Student: The target is DIS3 like exosome 3'-5' exoribonuclease, or possibly one domain of it: MLRTEKVLLLRSLQGRSMRVVREHYLRPDVPCGSALFPQPALLFYGKLLSDDVTHYVVPDWKVLQDYLEILEFPELKGLVFMQTACQAMQQQKGRRQHNKLRNLVRDARHDCIVFFNEFQLLSYLPRERGESLEKWQTRSIYNASVWYYNHFSGQMPIVMVTEDEEAVQLFGSETEGVFVISFKNYLDNFWPDLKAAHELLDSILQSRRERESESHENSGKEYPEHLPTEILEAGIKSGLYIQGVLSVNKHRAQVEAFMRFQGTSNKEKGEDQFSLRHSALLYYGGFS

The starting minibinder is: MKSYAEIIADIMLKGNEPEFLYRAEAMLPYHSDRSIDWLKEVARTQVKDEDLRKIYLEELNKY

Backbone model:
Amino acid sequence: MLRTEKVLLLRSLQGRSMRVVREHYLRPDVPCGSALFPQPALLFYGKLLSDDVTHYVVPDWKVLQDYLEILEFPELKGLVFMQTACQAMQQQKGRRQHNKLRNLVRDARHDCIVFFNEFQLLSYLPRERGESLEKWQTRSIYNASVWYYNHFSGQMPIVMVTEDEEAVQLFGSETEGVFVISFKNYLDNFWPDLKAAHELLDSILQSRRERESESHENSGKEYPEHLPTEILEAGIKSGLYIQGVLSVNKHRAQVEAFMRFQGTSNKEKGEDQFSLRHSALLYYGGFS
Amino acid sequence: MKSYAEIIADIMLKGNEPEFLYRAEAMLPYHSDRSIDWLKEVARTQVKDEDLRKIYLEELNKY
């Protein structure tokens, strides 16, 4: 009797049953999809994730499911959709939402990719006995985020964005350079001036509160934006974890302010502006 | 390193039907029309086994 996700029974179009043992099909050479490192010239959708960002963003399956319309904003760059998150959303939301994700990934103007974390030898995690599907999905997305961080030798911070408060607590201090925060906390700290995204988020959260009020009466114990508030409080309690992300951004902001100050007399040079991404990498690599 | 289209093509040419079916649902939705058309052409012209060629084309035609 096969009760694990390690072994799948597939049916061929001719009706034969076929066994697939997932671990027999893991590959060491799954493309990372980033322009930061050499890899095949083309992924199927003809684009590579930009190397001109300060961090990559990894939405979990609930963020992808509930806030996809916000993720479509072109200002949001460096988005990595893990296979695990994409398949979980497809299971929950059906064809319409999945078609939106597909169109986003296929649009060369959007800085996002799908990474097939369940096929990559070093990012695949089997589901533990007794582990719920949702816990396994979250842990898999986190493990793939850690794989990305290590794959880039710690030169690219990874921000996993999740609505799972337990994941924020559990994983938030596990890996330096891999951050686990709420979507609201992400927008507040990384995109404070993107008014349209904040307004859309508020609208989505208000709609959810209205549905919850209709379905289970007033409990009286929850704030209207319970999930974002709890995640914000978790972020405050995990000050070291958020402090790590803020430290990188603070350092970047200090460098940009310094370069702008000196650039007042050198603005026609332009080279410093072209290498802002390289400046961030050079701080880690020691090239000055 | 190979693109994922090239990986799928290799799987088809090796005749590994279980691996092809296992990967298809996860991967094929995110391929461009050009990549899907290229994979169909590989199946038509390079897959010698008629039964496998039919299976691959039926799956690829979903996308």
């Amino acid at each position: 009797m096969l009760r694990t996700e390690k072994v799948l029974l597939l049916r061929s179009l001719q009706g034969r049953s076929m066994r697939v043992v997932r671990e027999h099909y893991l590959r060491p050479d799954v493309p990372c999809g980033s322009a930061l490192f050499p890899q095949p010239a083309l992924l199927f959708y003809g684009k590579l994730l930009s190397d001109d960002v300060t961090h990559y963003v990894v939405p979990d399956w609930k963020v992808l499911q509930d806030y996809l319309e916000i993720l479509e904003f072109p200002e949001l760059k460096g988005l990595v959709f893990m296979q695990t998150a994409c398949q979980a959303m497809q299971q929950q939301k059906g064809r319409r939402q999945h078609n939106k994700l597909r169109n986003l990934v296929r649009d060369a103007r959007h800085d996002c990719i799908v990474f097939f974390n369940e096929f990559q030898l070093l990012s695949y995690l089997p589901r533990e006995r007794g582990e719920s599907l949702e816990k396994w999905q979250t842990r898999s997305i986190y493990n793939a985020s850690v794989w990305y961080y290590n794959h880039f030798s710690g030169q690219m911070p990874i921000v996993m964005v999740t609505e799972d408060e337990e994941a924020v607590q559990l994983f938030g201090s596990e890996t330096e350079g891999v951050f686990v925060i709420s979507f609201k906390n992400y927008l507040d700290n990384f995109w404070p001036d993107l008014k349209a995204a904040h307004e859309l988020l508020d609208s989505i959260l208000q709609s959810r509160r209205e549905r919850e009020s209709e379905s289970h009466e007033n409990s009286g114990k929850e704030y209207p934006e319970h999930l974002p508030t709890e995640i914000l409080e978790a972020g405050i309690k995990s000050g070291l974890y958020i402090q790590g992300v803020l430290s990188v951004n603070k350092h970047r902001a200090q460098v940009e302010a310094f370069m702008r100050f000196q650039g007042t007399s050198n603005k026609e040079k332009g080279e410093d502006q072209f290498s802002l991404r390289h400046s961030a990498l050079l701080y880690y690599g020691g090239f000055s | 390193m190979k693109s994922y289209a090239e990986i799928i093509a290799d799987i088809m040419l090796k005749g590994n039907e279980p691996e092809f079916l296992y990967r298809a649902e996860a991967m094929l939705p995110y391929h461009s029309d050009r990549s899907i058309d290229w994979l169909k052409e590989v199946a038509r012209t390079q897959v010698k086994d008629e039964d496998l060629r039919k299976i691959y084309l039926e799956e690829l035609n979903k996308y």

All structures and binding outcomes here come from computation, not measurement.

What happens with Glu19→Tyr, Asp51→Ser and Ile55→Gln in the binder?

Tutor: They are expected to hurt badly. Originally, Glu19 in helix 2 rests against target Tyr25, and Ile55 in helix 4 against target Gln14, which Asp51 only grazes. The candidate has no reliable placement, so its contacts cannot identify a culprit. The starting design remains the reference.

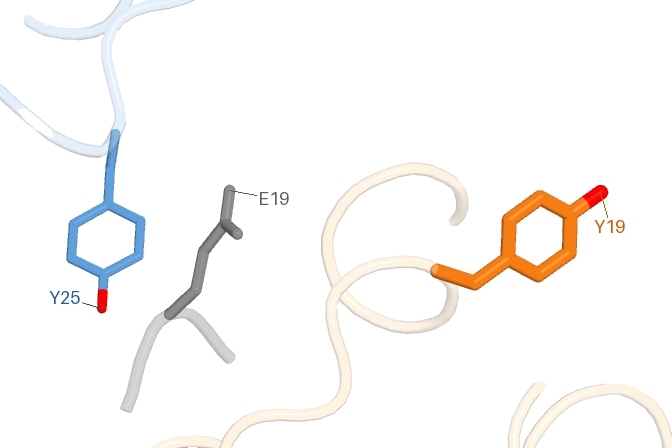
Glu19→Tyr overlaid on the earlier pose near target Tyr25, with the old side chain gray, the new one orange and target residues blue. Dashes in these pictures mark polar contacts in a single prediction; the description keeps to bonds found in a majority of the models.

Student: How about Tyr4→Glu, Ala5→Pro and Glu19→Ile?

Tutor: The predicted effect is negative. The binder shifts: position 4 leaves target Pro31 and Phe116 for Phe44, Pro5 adds target Leu43 to its Phe44 contact, and Ile19 loses target Tyr25. Proline may also disturb helix 1, but the effects cannot be separated. The reference stays.

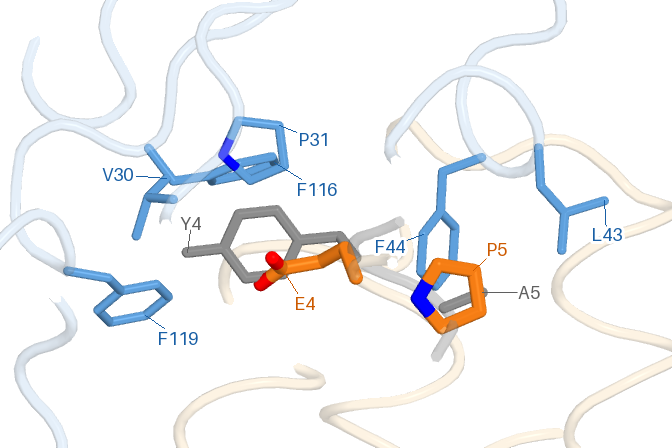
Tyr4→Glu and Ala5→Pro with target Pro31, Leu43, Phe44 and Phe116.

Student: And Tyr4→Asn alone?

Tutor: That is predicted to strengthen binding, and it becomes the reference. Asn4 keeps the tyrosine's partners, target Pro31 and Phe116, so a large ring seems unnecessary here. Elsewhere, binder Pro29 gains target Arg102 while binder Glu58 loses target Leu13. These contacts don't clearly explain the gain.

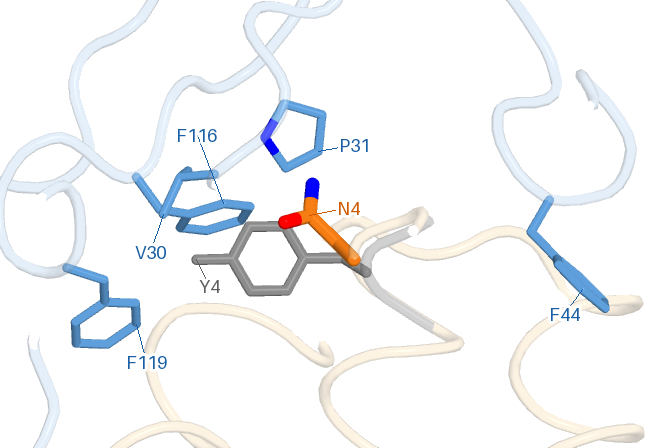
Tyr4→Asn beside target Pro31 and Phe116.

Student: What do Arg23→Val, Ala26→Leu and Tyr30→Ile do?

Tutor: They are expected to hurt severely and are dropped. All lie in helix 2. In the reference, Arg23 hydrogen-bonds to the backbone of target Tyr25, Ala26 fits against target Gln83 and Phe119, and Tyr30 lies among target Leu101, Val105, Val114 and Phe116. The candidate finds no dependable pose. Shortening the long side chains while enlarging the small one may spoil the fit.

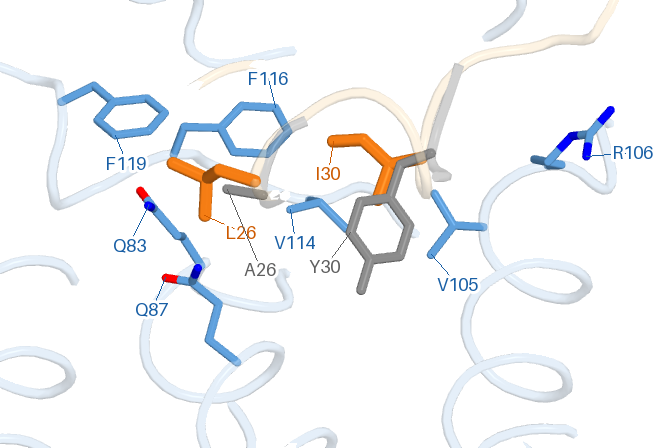
Tyr30→Ile and Ala26→Leu overlaid on the earlier pose, with target Gln83, Val105, Val114, Phe116 and Phe119.

Student: Does Ser35→Asp matter?

Tutor: The predicted effect is neutral, so the reference stands. Either residue only brushes target Phe44 from helix 3, and the added charge finds no partner.

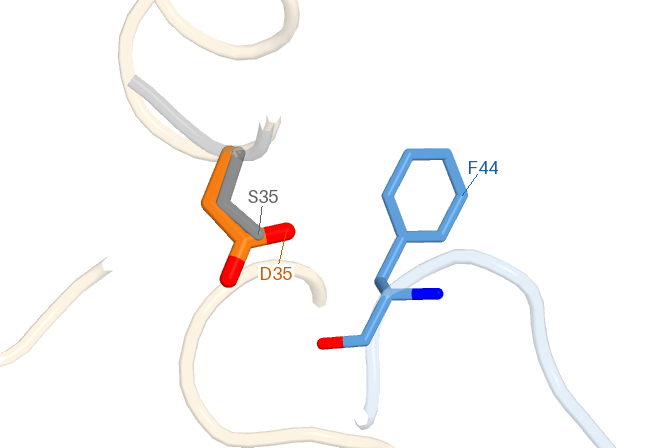
Ser35→Asp near target Phe44.

Student: What about Lys14→Glu in helix 1?

Tutor: It is predicted to weaken binding here and is set aside. Lys14 has no lasting target contact, and Glu14 merely grazes target Arg27, without a salt bridge. Meanwhile, binder Pro29 loses its packing and backbone hydrogen bond with target Arg102, which may account for the cost.

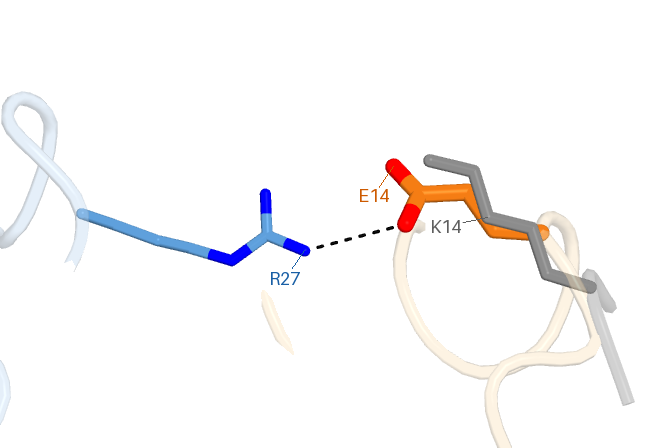
Lys14→Glu near target Arg27.

Student: How do Tyr22→Ser and Arg23→Tyr fare?

Tutor: The pair is expected to help, giving a new reference. Ser22 gives up the tyrosine's broad packing, including target Leu8, Val20 and Arg22. Tyr23 keeps the backbone hydrogen bond to target Tyr25 and the contacts with Arg27 and Phe119, and now packs against Tyr25 too. Binder Asp10 gains a salt bridge to target Arg27. Removing a positive charge beside that arginine plausibly helps, though neither swap is isolated.

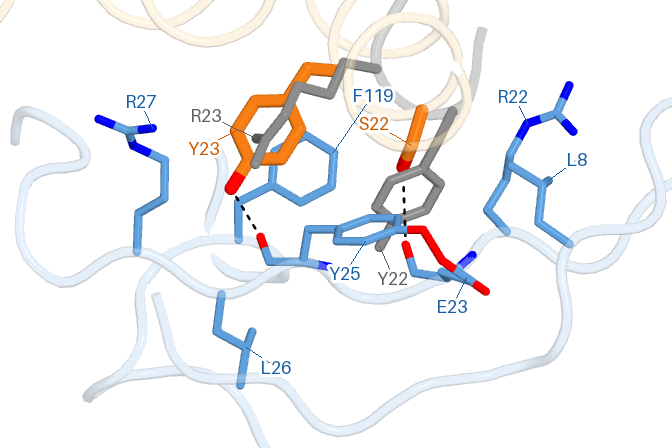
Tyr22→Ser and Arg23→Tyr with target Leu8, Arg22, Tyr25, Arg27 and Phe119.

Student: And Pro18→Ala with Tyr30→Thr?

Tutor: Their predicted effect is negative, so neither is kept. Ala18 touches target Tyr25 just as proline does. Thr30, however, retains only target Val105, losing Arg102, Val114, Phe116 and the hydrogen bond to His98. The likelier cause is that threonine cannot span this largely hydrophobic patch.

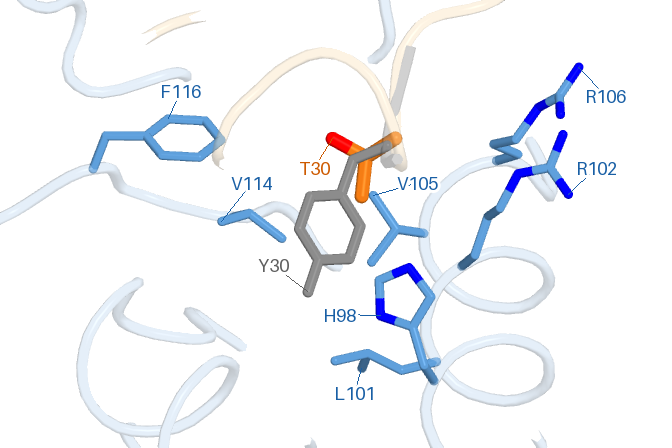
Tyr30→Thr with target His98, Arg102, Val105, Val114 and Phe116.

Student: What of Ser3→Gln and Tyr30→Asp?

Tutor: These are predicted to weaken binding sharply, and the reference holds. Ser3, in the opening loop, normally touches target Tyr45. No trustworthy pose emerges, but I suspect Asp30: it offers a short, charged side chain to the nonpolar surface that the ring covers.

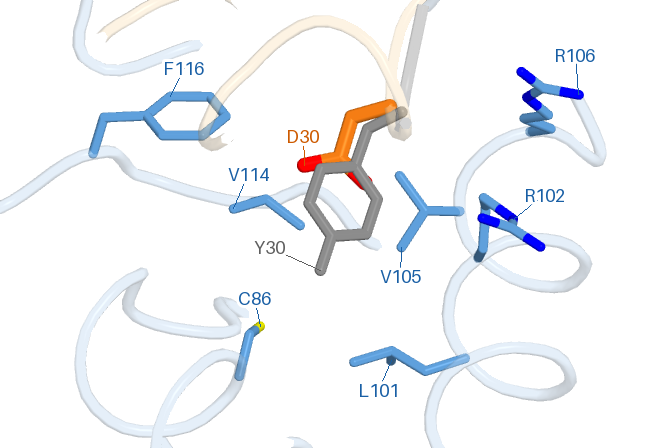
Tyr30→Asp overlaid on the earlier pose, with target Leu101, Val105, Val114 and Phe116.

Student: Suppose we take Glu17→Asp, Ser22→Val and Pro29→Gln.

Tutor: The predicted effect is strongly negative, and all are discarded. In the reference, these helix 2 residues do little directly: Glu17 has no steady partner, Ser22 skims target Glu23, Tyr25 and Phe119, and Pro29 skims target Arg102 and Arg106. Those light contacts don't explain why the candidate lacks a convincing pose; the helix's shape may be affected.

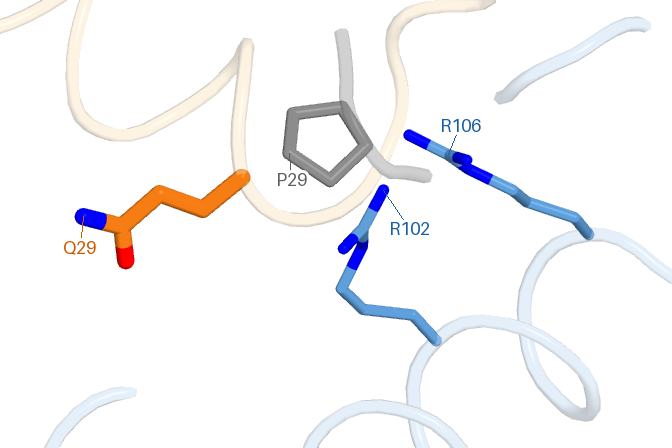
Pro29→Gln near target Arg102 and Arg106.

Student: What comes of Ser3→Val, Asp10→Arg and Glu19→Phe?

Tutor: They are expected to hurt greatly, leaving the reference unchanged. Phe19 reaches beyond target Tyr25 to Met1, Leu26, Arg27 and Phe119, but the binder shifts. Val3 loses target Tyr45, and Arg10 forfeits the salt bridge to target Arg27, where a positive charge is probably unwelcome. More contacts at one position need not mean a better design.

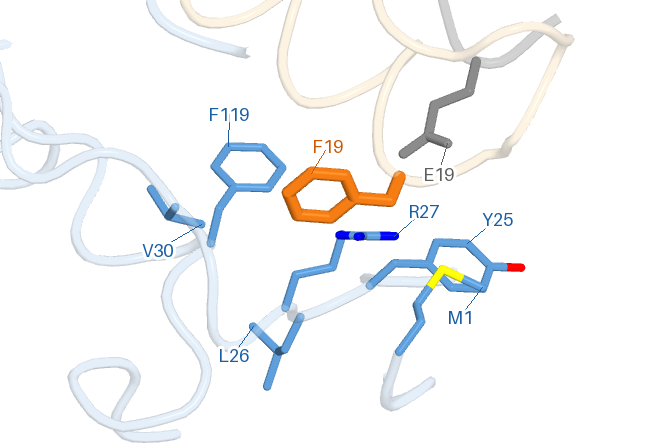
Glu19→Phe with the old binder overlaid on the new pose, beside target Met1, Tyr25, Leu26, Arg27 and Phe119.

Student: How about Lys14→Glu together with Tyr23→Phe and His31→Gln?

Tutor: The predicted effect is positive, and this becomes the reference. Phe23 loses the hydrogen bond but still packs against target Tyr25, Arg27 and Phe119. Gln31, in a loop, loses the backbone hydrogen bond that His31 makes to target Arg106. Lys14, by now close to the like-charged target Arg27, gives way to a glutamate that forms a salt bridge with it. Binder Glu19 also pairs with that arginine as Asp10 lets go, and binder Lys2 pairs with target Asp29. Better charge matching may explain the gain, but Lys14→Glu alone is unfavorable in the earlier design, so any benefit seems to depend on its surroundings.

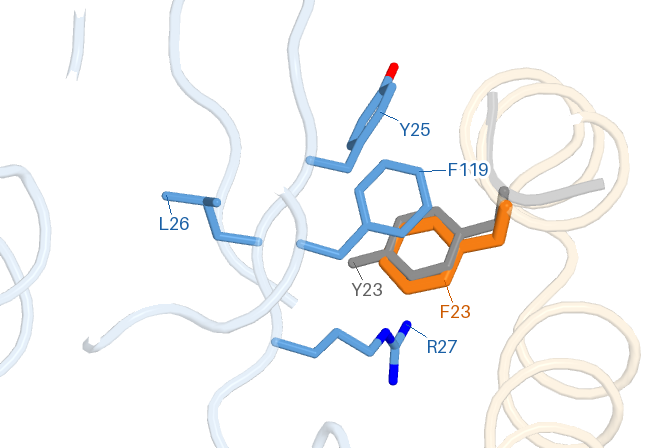
Tyr23→Phe with target Tyr25, Arg27 and Phe119.

Student: And Ser35→Ala?

Tutor: It is expected to make little difference and is not adopted. Ser35 now hydrogen-bonds to the backbone of target Tyr45, whereas alanine simply packs against that residue. The hydroxyl appears dispensable.

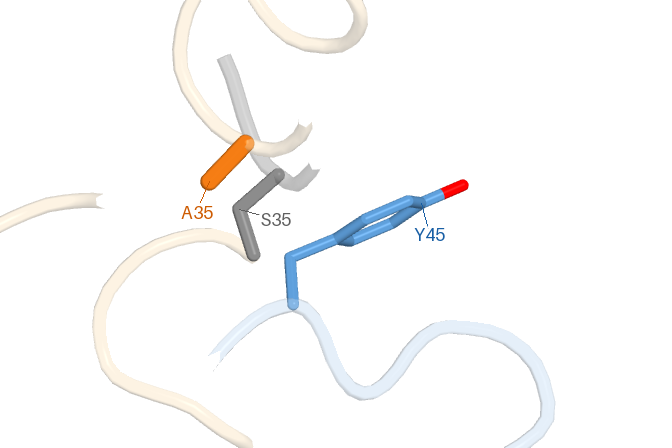
Ser35→Ala beside target Tyr45.

Student: What about Ser3→Ile, Ile11→Trp and Pro18→Leu?

Tutor: They are predicted to weaken binding substantially, so the reference stays. Ile3 loses target Tyr45 and only grazes Pro31, Leu43 and Gly46. Leu18 keeps target Tyr25, while Trp11 in helix 1 extends beyond target Arg27 to Val30 and Asp29, hydrogen-bonding to the latter. Yet binder Phe23 loses target Arg27, and binder Ala26 loses target Phe116. The added bulk may unseat helix 2.

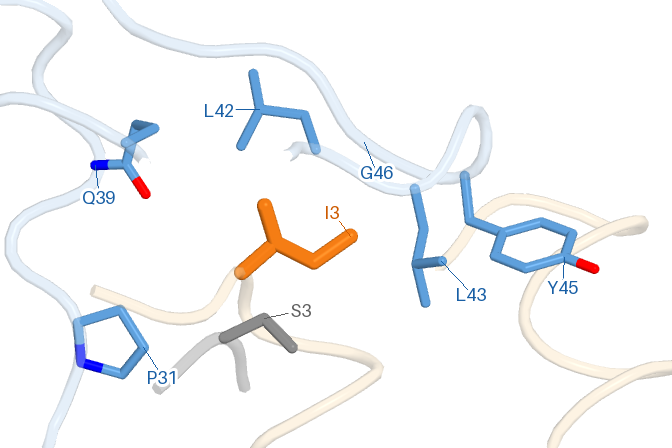
Ser3→Ile with target Pro31, Leu43, Tyr45 and Gly46.

Student: And Ser3→Glu with Tyr30→Phe?

Tutor: Predicted binding is essentially unchanged, and neither is carried forward. Glu3 trades target Tyr45 for Leu42, Phe44 and a hydrogen bond to the Leu43 backbone. Phe30 cannot hydrogen-bond to target His98, but packs against it and Leu101 while keeping the tyrosine's other partners. The ring seems to matter more than the hydroxyl, although the swaps could offset each other.

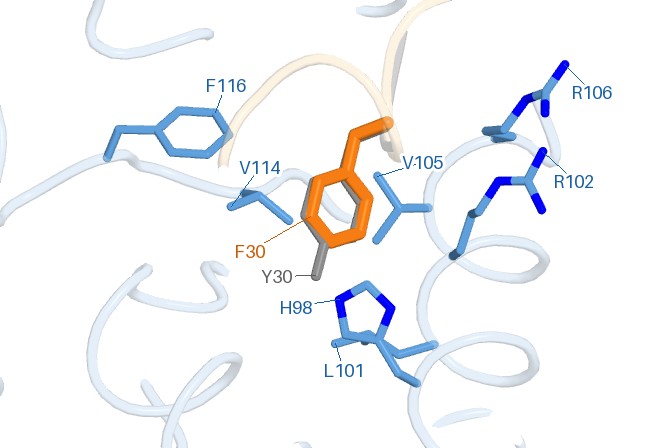
Tyr30→Phe with target His98, Leu101, Arg102, Val105, Val114 and Phe116.

Student: Which design is best overall?

Tutor: The reference carrying Tyr4→Asn, Lys14→Glu, Tyr22→Ser, Arg23→Phe and His31→Gln. It is predicted to bind far more strongly than the start, with a confidently modelled interface.

Its sequence is: MKSNAEIIADIMLEGNEPEFLSFAEAMLPYQSDRSIDWLKEVARTQVKDEDLRKIYLEELNKY

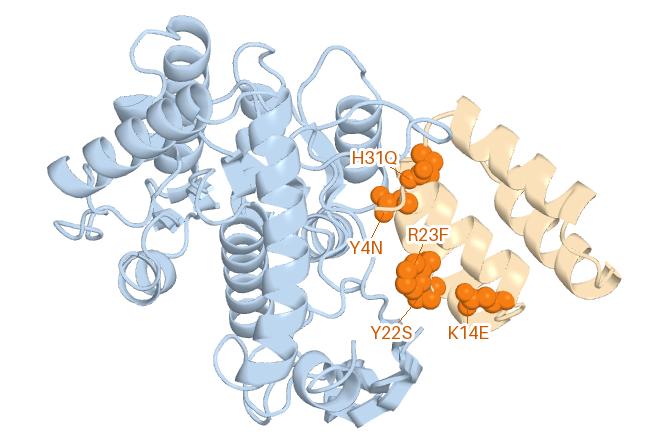
The whole final complex, with the target pale blue, the binder pale orange and side chains that differ from the start as orange spheres.

Student: What does this target want from a binder?

Tutor: The predictions favor aromatic rings on helix 2: one at position 23 against target Tyr25, Arg27 and Phe119, and one at position 30 against target Arg102, Val105, Val114 and Phe116. Between them, the small Ala26 fits against target Phe116 and Phe119. Around target Arg27 they favor acidic side chains, here Glu14 and Glu19, provided these can actually pair with it. At position 4, asparagine is preferred to tyrosine, while position 35 tolerates serine, alanine or aspartate.

They disfavor nonaromatic residues at position 30, positive charge near target Arg27, and bulky additions that displace existing contacts. Those warnings rest on combined swaps, so they remain inferences.